The binder covers a patch of β-strand on a DUF4087 domain-containing protein from Pseudomonadota, where an isoleucine and two cysteines offer a nonpolar surface bordered by arginines and lysines.

The target sequence: MTLSLTRRHAKRARATATASPSRRSGSHLLAALALAFGVQHAHAAEIRCGWLENPTPANWWLTDRTGSWTLSTMGGPEADGMDLIPDMSGKQYVETNGPHGYGCACLTVITDKQERRIVKVLKAKQLPLSRCQRDKRLKEPE

The starting design, a helical minibinder of 94 residues: EELLFKYGFAVRIDVEIFRESKDPDVRESALLLLANTLLEMVEKNPDIDVKEMEELLELLEELIEKVSDDPEKRKDVEENFSIDIKEIKEILSQ

Here is the predicted structure of the unmutated complex.
Amino acid sequence: MTLSLTRRHAKRARATATASPSRRSGSHLLAALALAFGVQHAHAAEIRCGWLENPTPANWWLTDRTGSWTLSTMGGPEADGMDLIPDMSGKQYVETNGPHGYGCACLTVITDKQERRIVKVLKAKQLPLSRCQRDKRLKEPE
Amino acid sequence: EELLFKYGFAVRIDVEIFRESKDPDVRESALLLLANTLLEMVEKNPDIDVKEMEELLELLEELIEKVSDDPEKRKDVEENFSIDIKEIKEILSQ
């Protein structure tokens, strides 16, 4: 233990406002988590949620509250990690063109802000359509 | 905290991205993903530890209050999450 049972626990009790019950373990947890996902990606990574649109083959973008972020275009660059996007077909997906369409999702990503592109997908989570539909700042795709 | 470690990488990464980002939209999106994770956990696991989930929900509420320095933005975010928080609390109280 970092402190003796009596004195160090008393300092720990006083330092509850300073050290927090989980600081020693929490610090190691944060470091371990960063290593598991790659430290550089955690520091540059963003989560963006909104309408994930794929209305035609090879054309993908995410429209969040700030606008559109391109993942892929036919004949253009494609984000790394597109294979992490799950099969979104089903009740929580709107088919606008055969199997293609849009759904609600949160993506953990690396962006190129100048180009408004997602260059890498680190994680993708489909949400119920209602999550995006009730957000007044999101316009549902046609 | 120890609870974040127990509930896996997804919860901890979401909280870390929230804490590291200065972009209010990224911060709000991290909270949305966290809220969805909590809701799925309580919906899919009837034997889940209710006290631990209540502690994670308290963390979510705390982070929502810290999402932005702009009071109007905070109010909008709080309103946006009110349904999620109510739903989680209802499931935990059954």

All structures here come from a model, and the binding effects are predicted from them rather than measured. Each mutant is built on the best design so far, the baseline, and compared with it. Replacements are always in the binder.

## Mutant 1: D25Y

How does D25Y, in helix 3, compare with the starting design?

Result: It is predicted to underperform, so D25 stays. The aspartate rests against target T66, while the tyrosine also reaches target R65, and the binder shifts. The bulky ring may gain its contact at the expense of the overall fit.

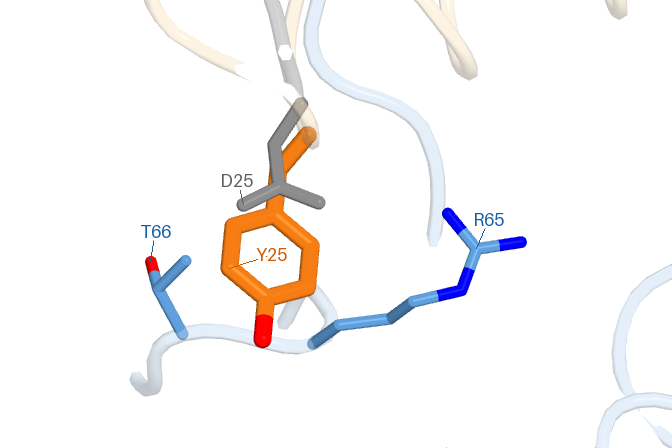
D25Y beside target R65 and T66, with the old side chain gray, the new one orange and target residues blue. Dashes in these pictures mark polar contacts in a single prediction; a bond that most other predictions lack is treated as absent in the text.

## Mutant 2: D14M and L33V

Do D14M in helix 2 and L33V in helix 3 make a better, worse or equivalent binder?

Result: A far worse one, by prediction, and neither is kept. Methionine retains the contact with target I47 but loses the salt bridge to target K123. Leucine meets target I47, C106 and K125, whereas valine reaches only C106, and the binder moves. Thinner nonpolar packing is a plausible cause, though the replacements are not tested separately.

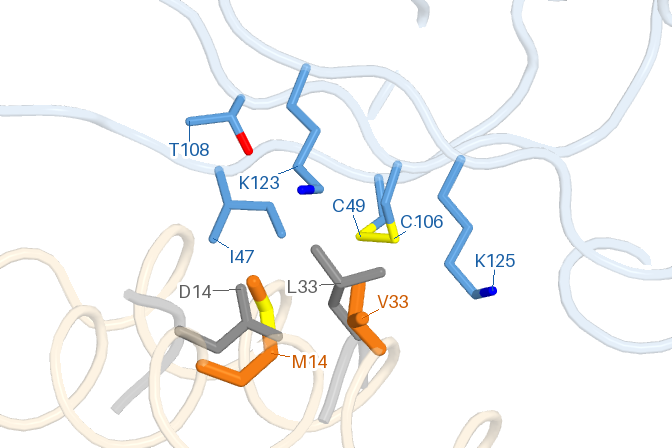
L33V and D14M with target I47, C106, K123 and K125.

## Mutant 3: D14P

Does D14P raise binding?

Result: In the model it does, and this becomes the baseline. Proline gives up the salt bridge to target K123 and only grazes target I47, but the binder resettles and its I17 gains contact with target E46. The benefit may come from that new seating.

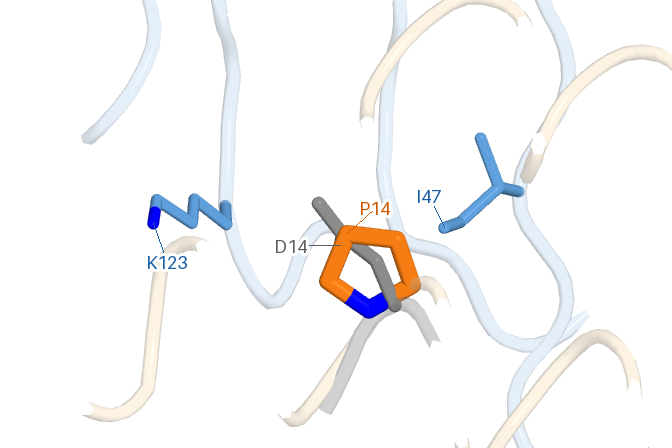
D14P near target I47 and K123.

## Mutant 4: E28H

Should we prioritize E28H, in helix 3, when choosing binders to make?

Result: No, predicted binding falls, and we keep E28. Histidine still lies against target R65, but the glutamate's salt bridges to target R65 and R137 disappear. A mostly neutral ring is probably a poorer partner for these arginines.

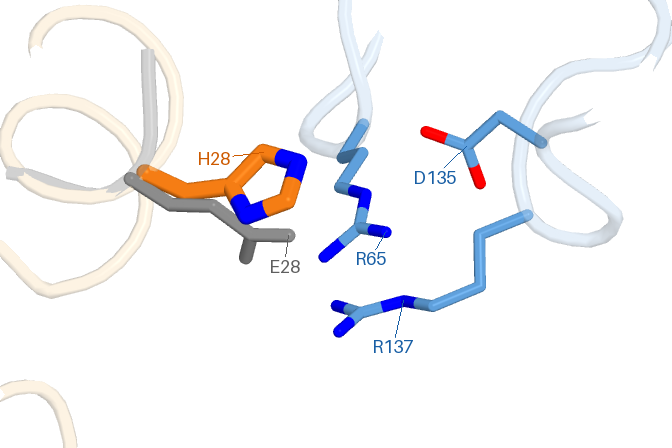
E28H among target R65, D135 and R137.

## Mutant 5: A10G

Does A10G, in helix 2, strengthen binding?

Result: No, computed binding stays about the same, and A10 remains. Alanine and glycine both merely brush target K123, so the methyl group seems to contribute little.

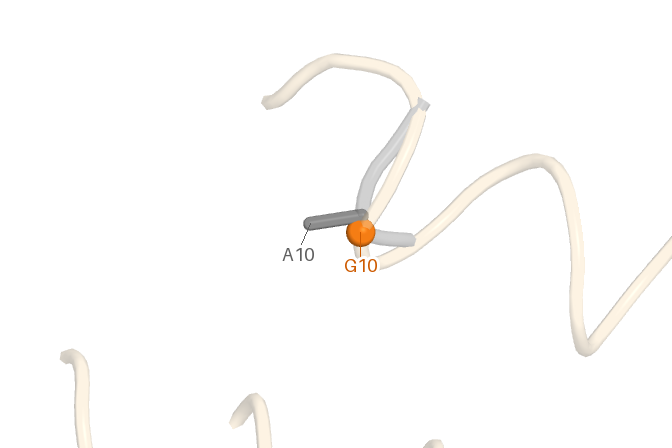
A10G, with the old binder laid onto the new pose and no target residue close enough to draw.

## Mutant 6: A10L

How does the larger A10L fare against the baseline?

Result: It is expected to match the baseline, which stands. Leucine, like alanine, hardly reaches target K123. Binder S29 gains a hydrogen bond to target R65, without evident benefit.

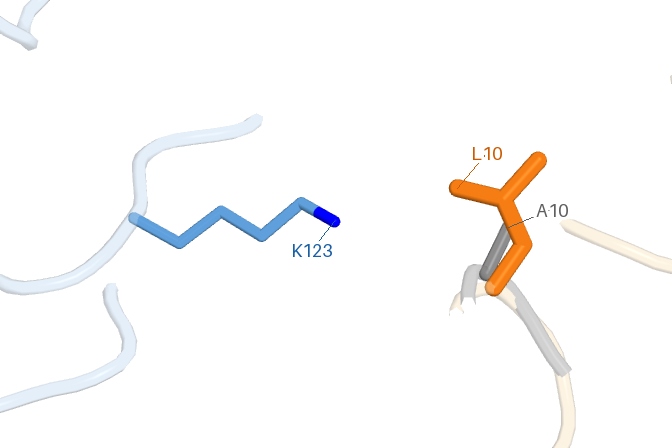
A10L beside target K123.

## Mutant 7: E40L

Is the binder better, worse or equivalent with E40L, in helix 3?

Result: Equivalent, as modelled, so the baseline holds. The salt bridge to target K125 gives way to a glancing contact, while binder N80 gains a hydrogen bond to target R131. Either the bridge is worth little or the new bond offsets its loss.

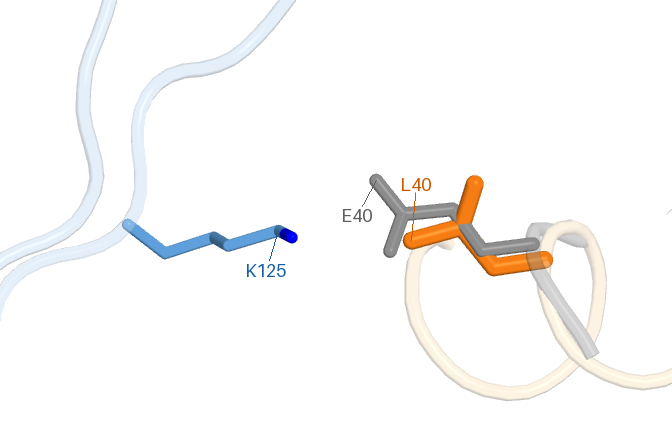
E40L beside target K125.

## Mutant 8: E40D and D84Y

Does pairing E40D with D84Y, in helix 5, raise binding?

Result: It doesn't; predicted binding drops sharply, and both are set aside. D40 keeps the salt bridge to target K125 and adds one to target R131. Tyrosine, however, forfeits D84's bridges to target R131 and R134 and only skims R131. The binder shifts, and its S29 loses a hydrogen bond to the backbone of target C49. The missing charge at 84 is a likely cause, though this pair alone cannot establish it.

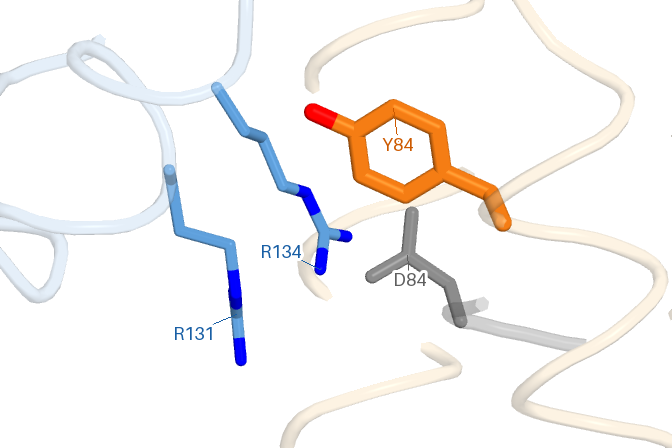
D84Y with target R131 and R134.

## Mutant 9: F18L and D84E

Does F18L in helix 2, together with D84E, deserve priority?

Result: No, computed binding falls steeply, and neither is carried forward. Position 18 has no lasting target contact before or after. E84 keeps both salt bridges and also leans on target R131, so the contacts do not explain the loss. The longer acid may fit poorly, or F18 may support the binder's own fold.

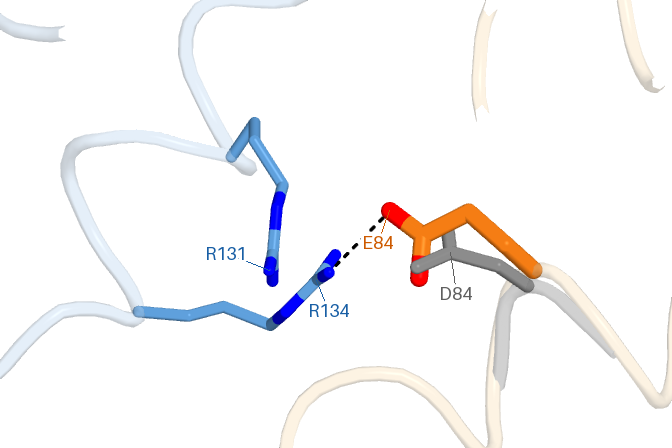
D84E with target R131 and R134, the old binder laid onto the new pose.

## Mutant 10: S29F and L32E

Do S29F and L32E, both in helix 3, strengthen binding?

Result: No, binding is predicted to be much weaker, and the baseline stays. There, S29 nestles against target I47, R48 and C49 and hydrogen-bonds to the C49 backbone, while L32 meets target C49 and R131. The mutant cannot be placed reliably, so its contacts are unknown. A ring crowding the serine's space or a charge on the nonpolar patch could each do harm.

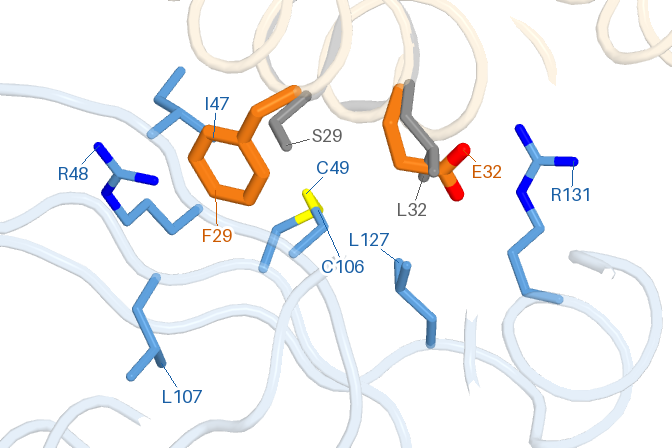
L32E and S29F laid onto the earlier pose, near target I47, R48, C49 and R131.

## Mutant 11: E40D

How does E40D alone compare with the baseline?

Result: The prediction is a match, and it is not adopted. The shorter acid preserves the salt bridge to target K125. This points to D84Y as the damaging replacement in mutant 8.

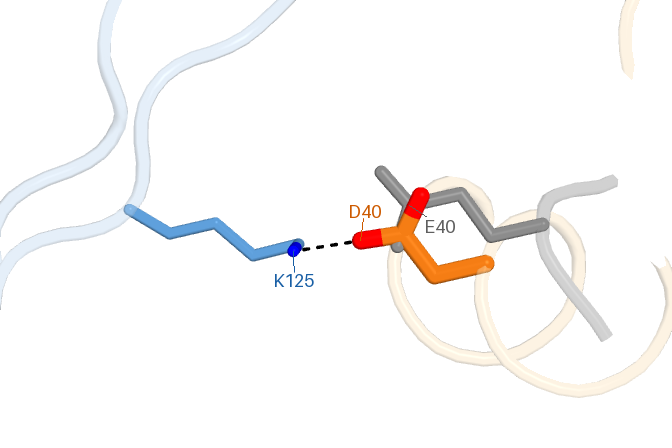
E40D beside target K125.

## Mutant 12: E40V and F81L

With E40V plus F81L in helix 5, is the binder better, worse or equivalent?

Result: Better, by prediction, and both enter the baseline. Valine loses the salt bridge to target K125, and position 81 stays at the fringe of target R131. Binder S29 and N80 gain hydrogen bonds to target R65 and R131, respectively. Each bond also appears in mutants with unchanged outcomes, so the contacts offer no clear explanation, and neither replacement can take sole credit.

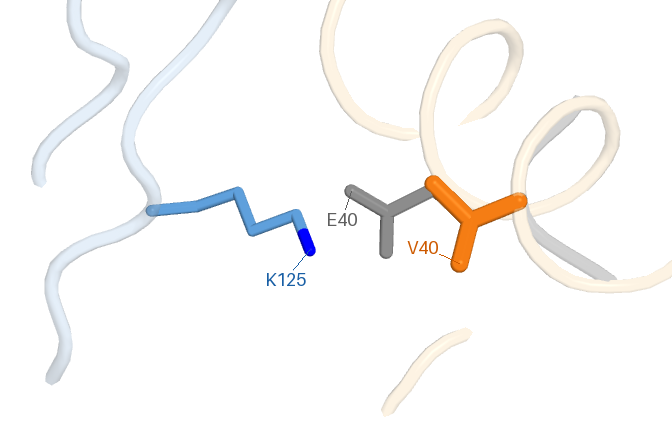
E40V beside target K125, the old binder laid onto the new pose.

## Mutant 13: I17V and L32R

Does I17V in helix 2, combined with L32R, raise binding?

Result: It doesn't; modelled binding is far lower, and both are dropped. In the baseline, I17 lies against target E46 and I47, and L32 against target R131. The mutant has no dependable placement. Valine may shorten the reach to the strand, and the new arginine may repel R131.

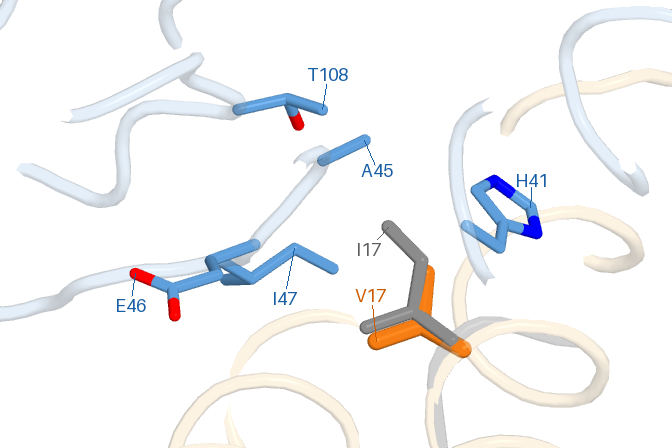
I17V laid onto the earlier pose, near target A45, E46 and I47.

## Mutant 14: L32K

Should L32K be high on our list to make?

Result: No, expected binding falls a long way, and the baseline is unchanged. Leucine contacts target R131, but with lysine the model finds no convincing arrangement. A charge here is enough to do damage by itself, plausibly because it sits between nonpolar surface and a positive arginine.

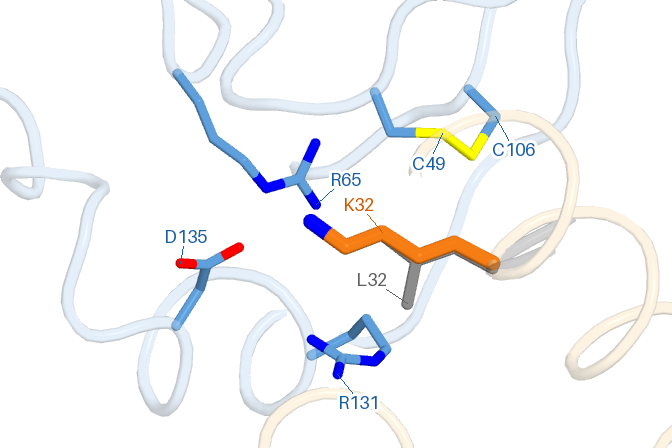
L32K laid onto the earlier pose, near target C49, C106 and R131.

## Mutant 15: L32I

Does L32I strengthen binding?

Result: Yes, predicted binding is stronger, and I32 joins the baseline. Where leucine now contacts only target R131, isoleucine also reaches target C49. Branching closer to the backbone seems to suit this spot while keeping it nonpolar.

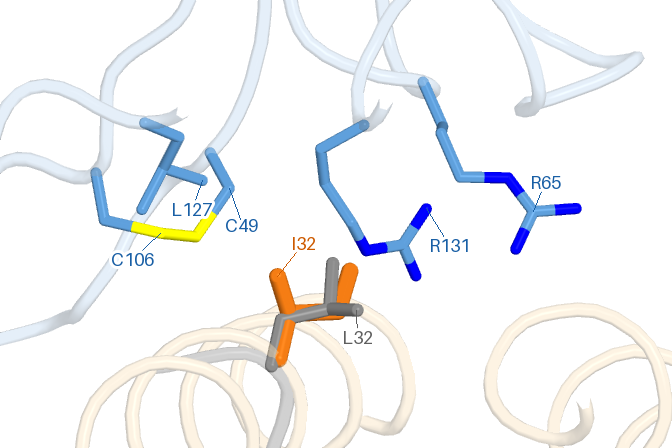
L32I among target C49, C106, L127 and R131.

## Mutant 16: L33G

How does L33G measure up to the baseline?

Result: It is predicted to underperform, so L33 stays. Leucine covers target I47, C106 and K125, whereas glycine makes only faint contact with the patch. The binder shifts, and the salt bridge to target R48 passes from binder D23 to D25. Glycine probably leaves a gap and may also loosen the helix.

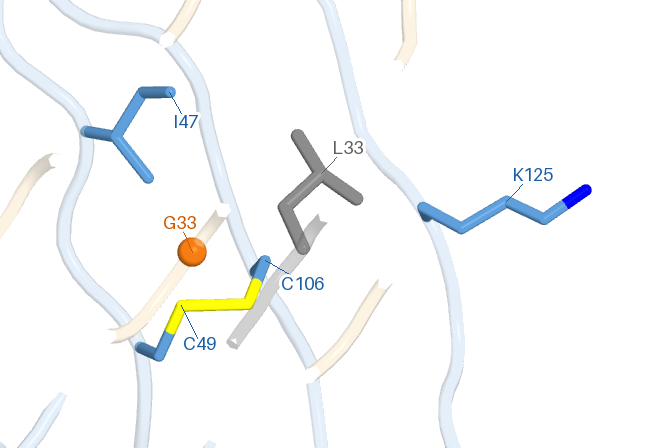
L33G with target I47, C49, C106 and K125.

## What this target wants

The best design carries D14P, L32I, E40V and F81L, and is predicted to bind far better than the start, with a confidently modelled interface.

Its sequence: EELLFKYGFAVRIPVEIFRESKDPDVRESALILLANTLLVMVEKNPDIDVKEMEELLELLEELIEKVSDDPEKRKDVEENLSIDIKEIKEILSQ

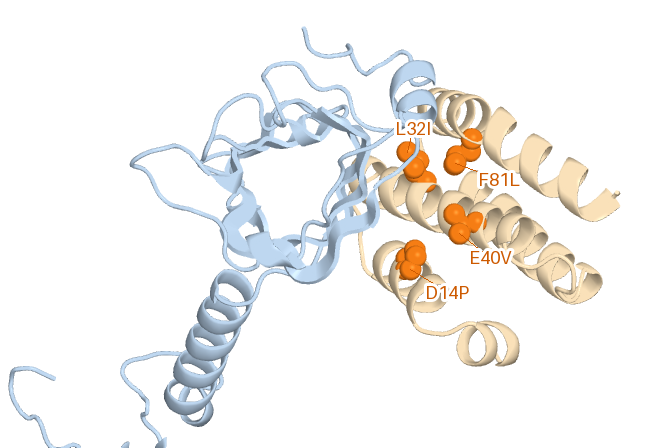
The final complex, with the target pale blue, the binder pale orange and side chains that differ from the start as orange spheres.

The predictions favor an interface centered on binder helix 3: a small serine at 29 bonding to the backbone of target C49, isoleucine at 32, and leucine at 33 over target I47 and C106. Binder I17 extends this cover from helix 2. Around it, they favor acids facing arginines, with binder E28 at target R65 and binder D84 at target R131 and R134.

Other salt bridges appear dispensable, since proline is preferred at binder position 14, and valine does well at 40 alongside L81. Position 10 tolerates both smaller and larger residues. The predictions argue against charge at 32, a shortened side chain at 33, tyrosine at 25, and removing the acid at 28 or 84. S29F, I17V, F18L and D84E also warrant caution, although each is tested only as part of a pair.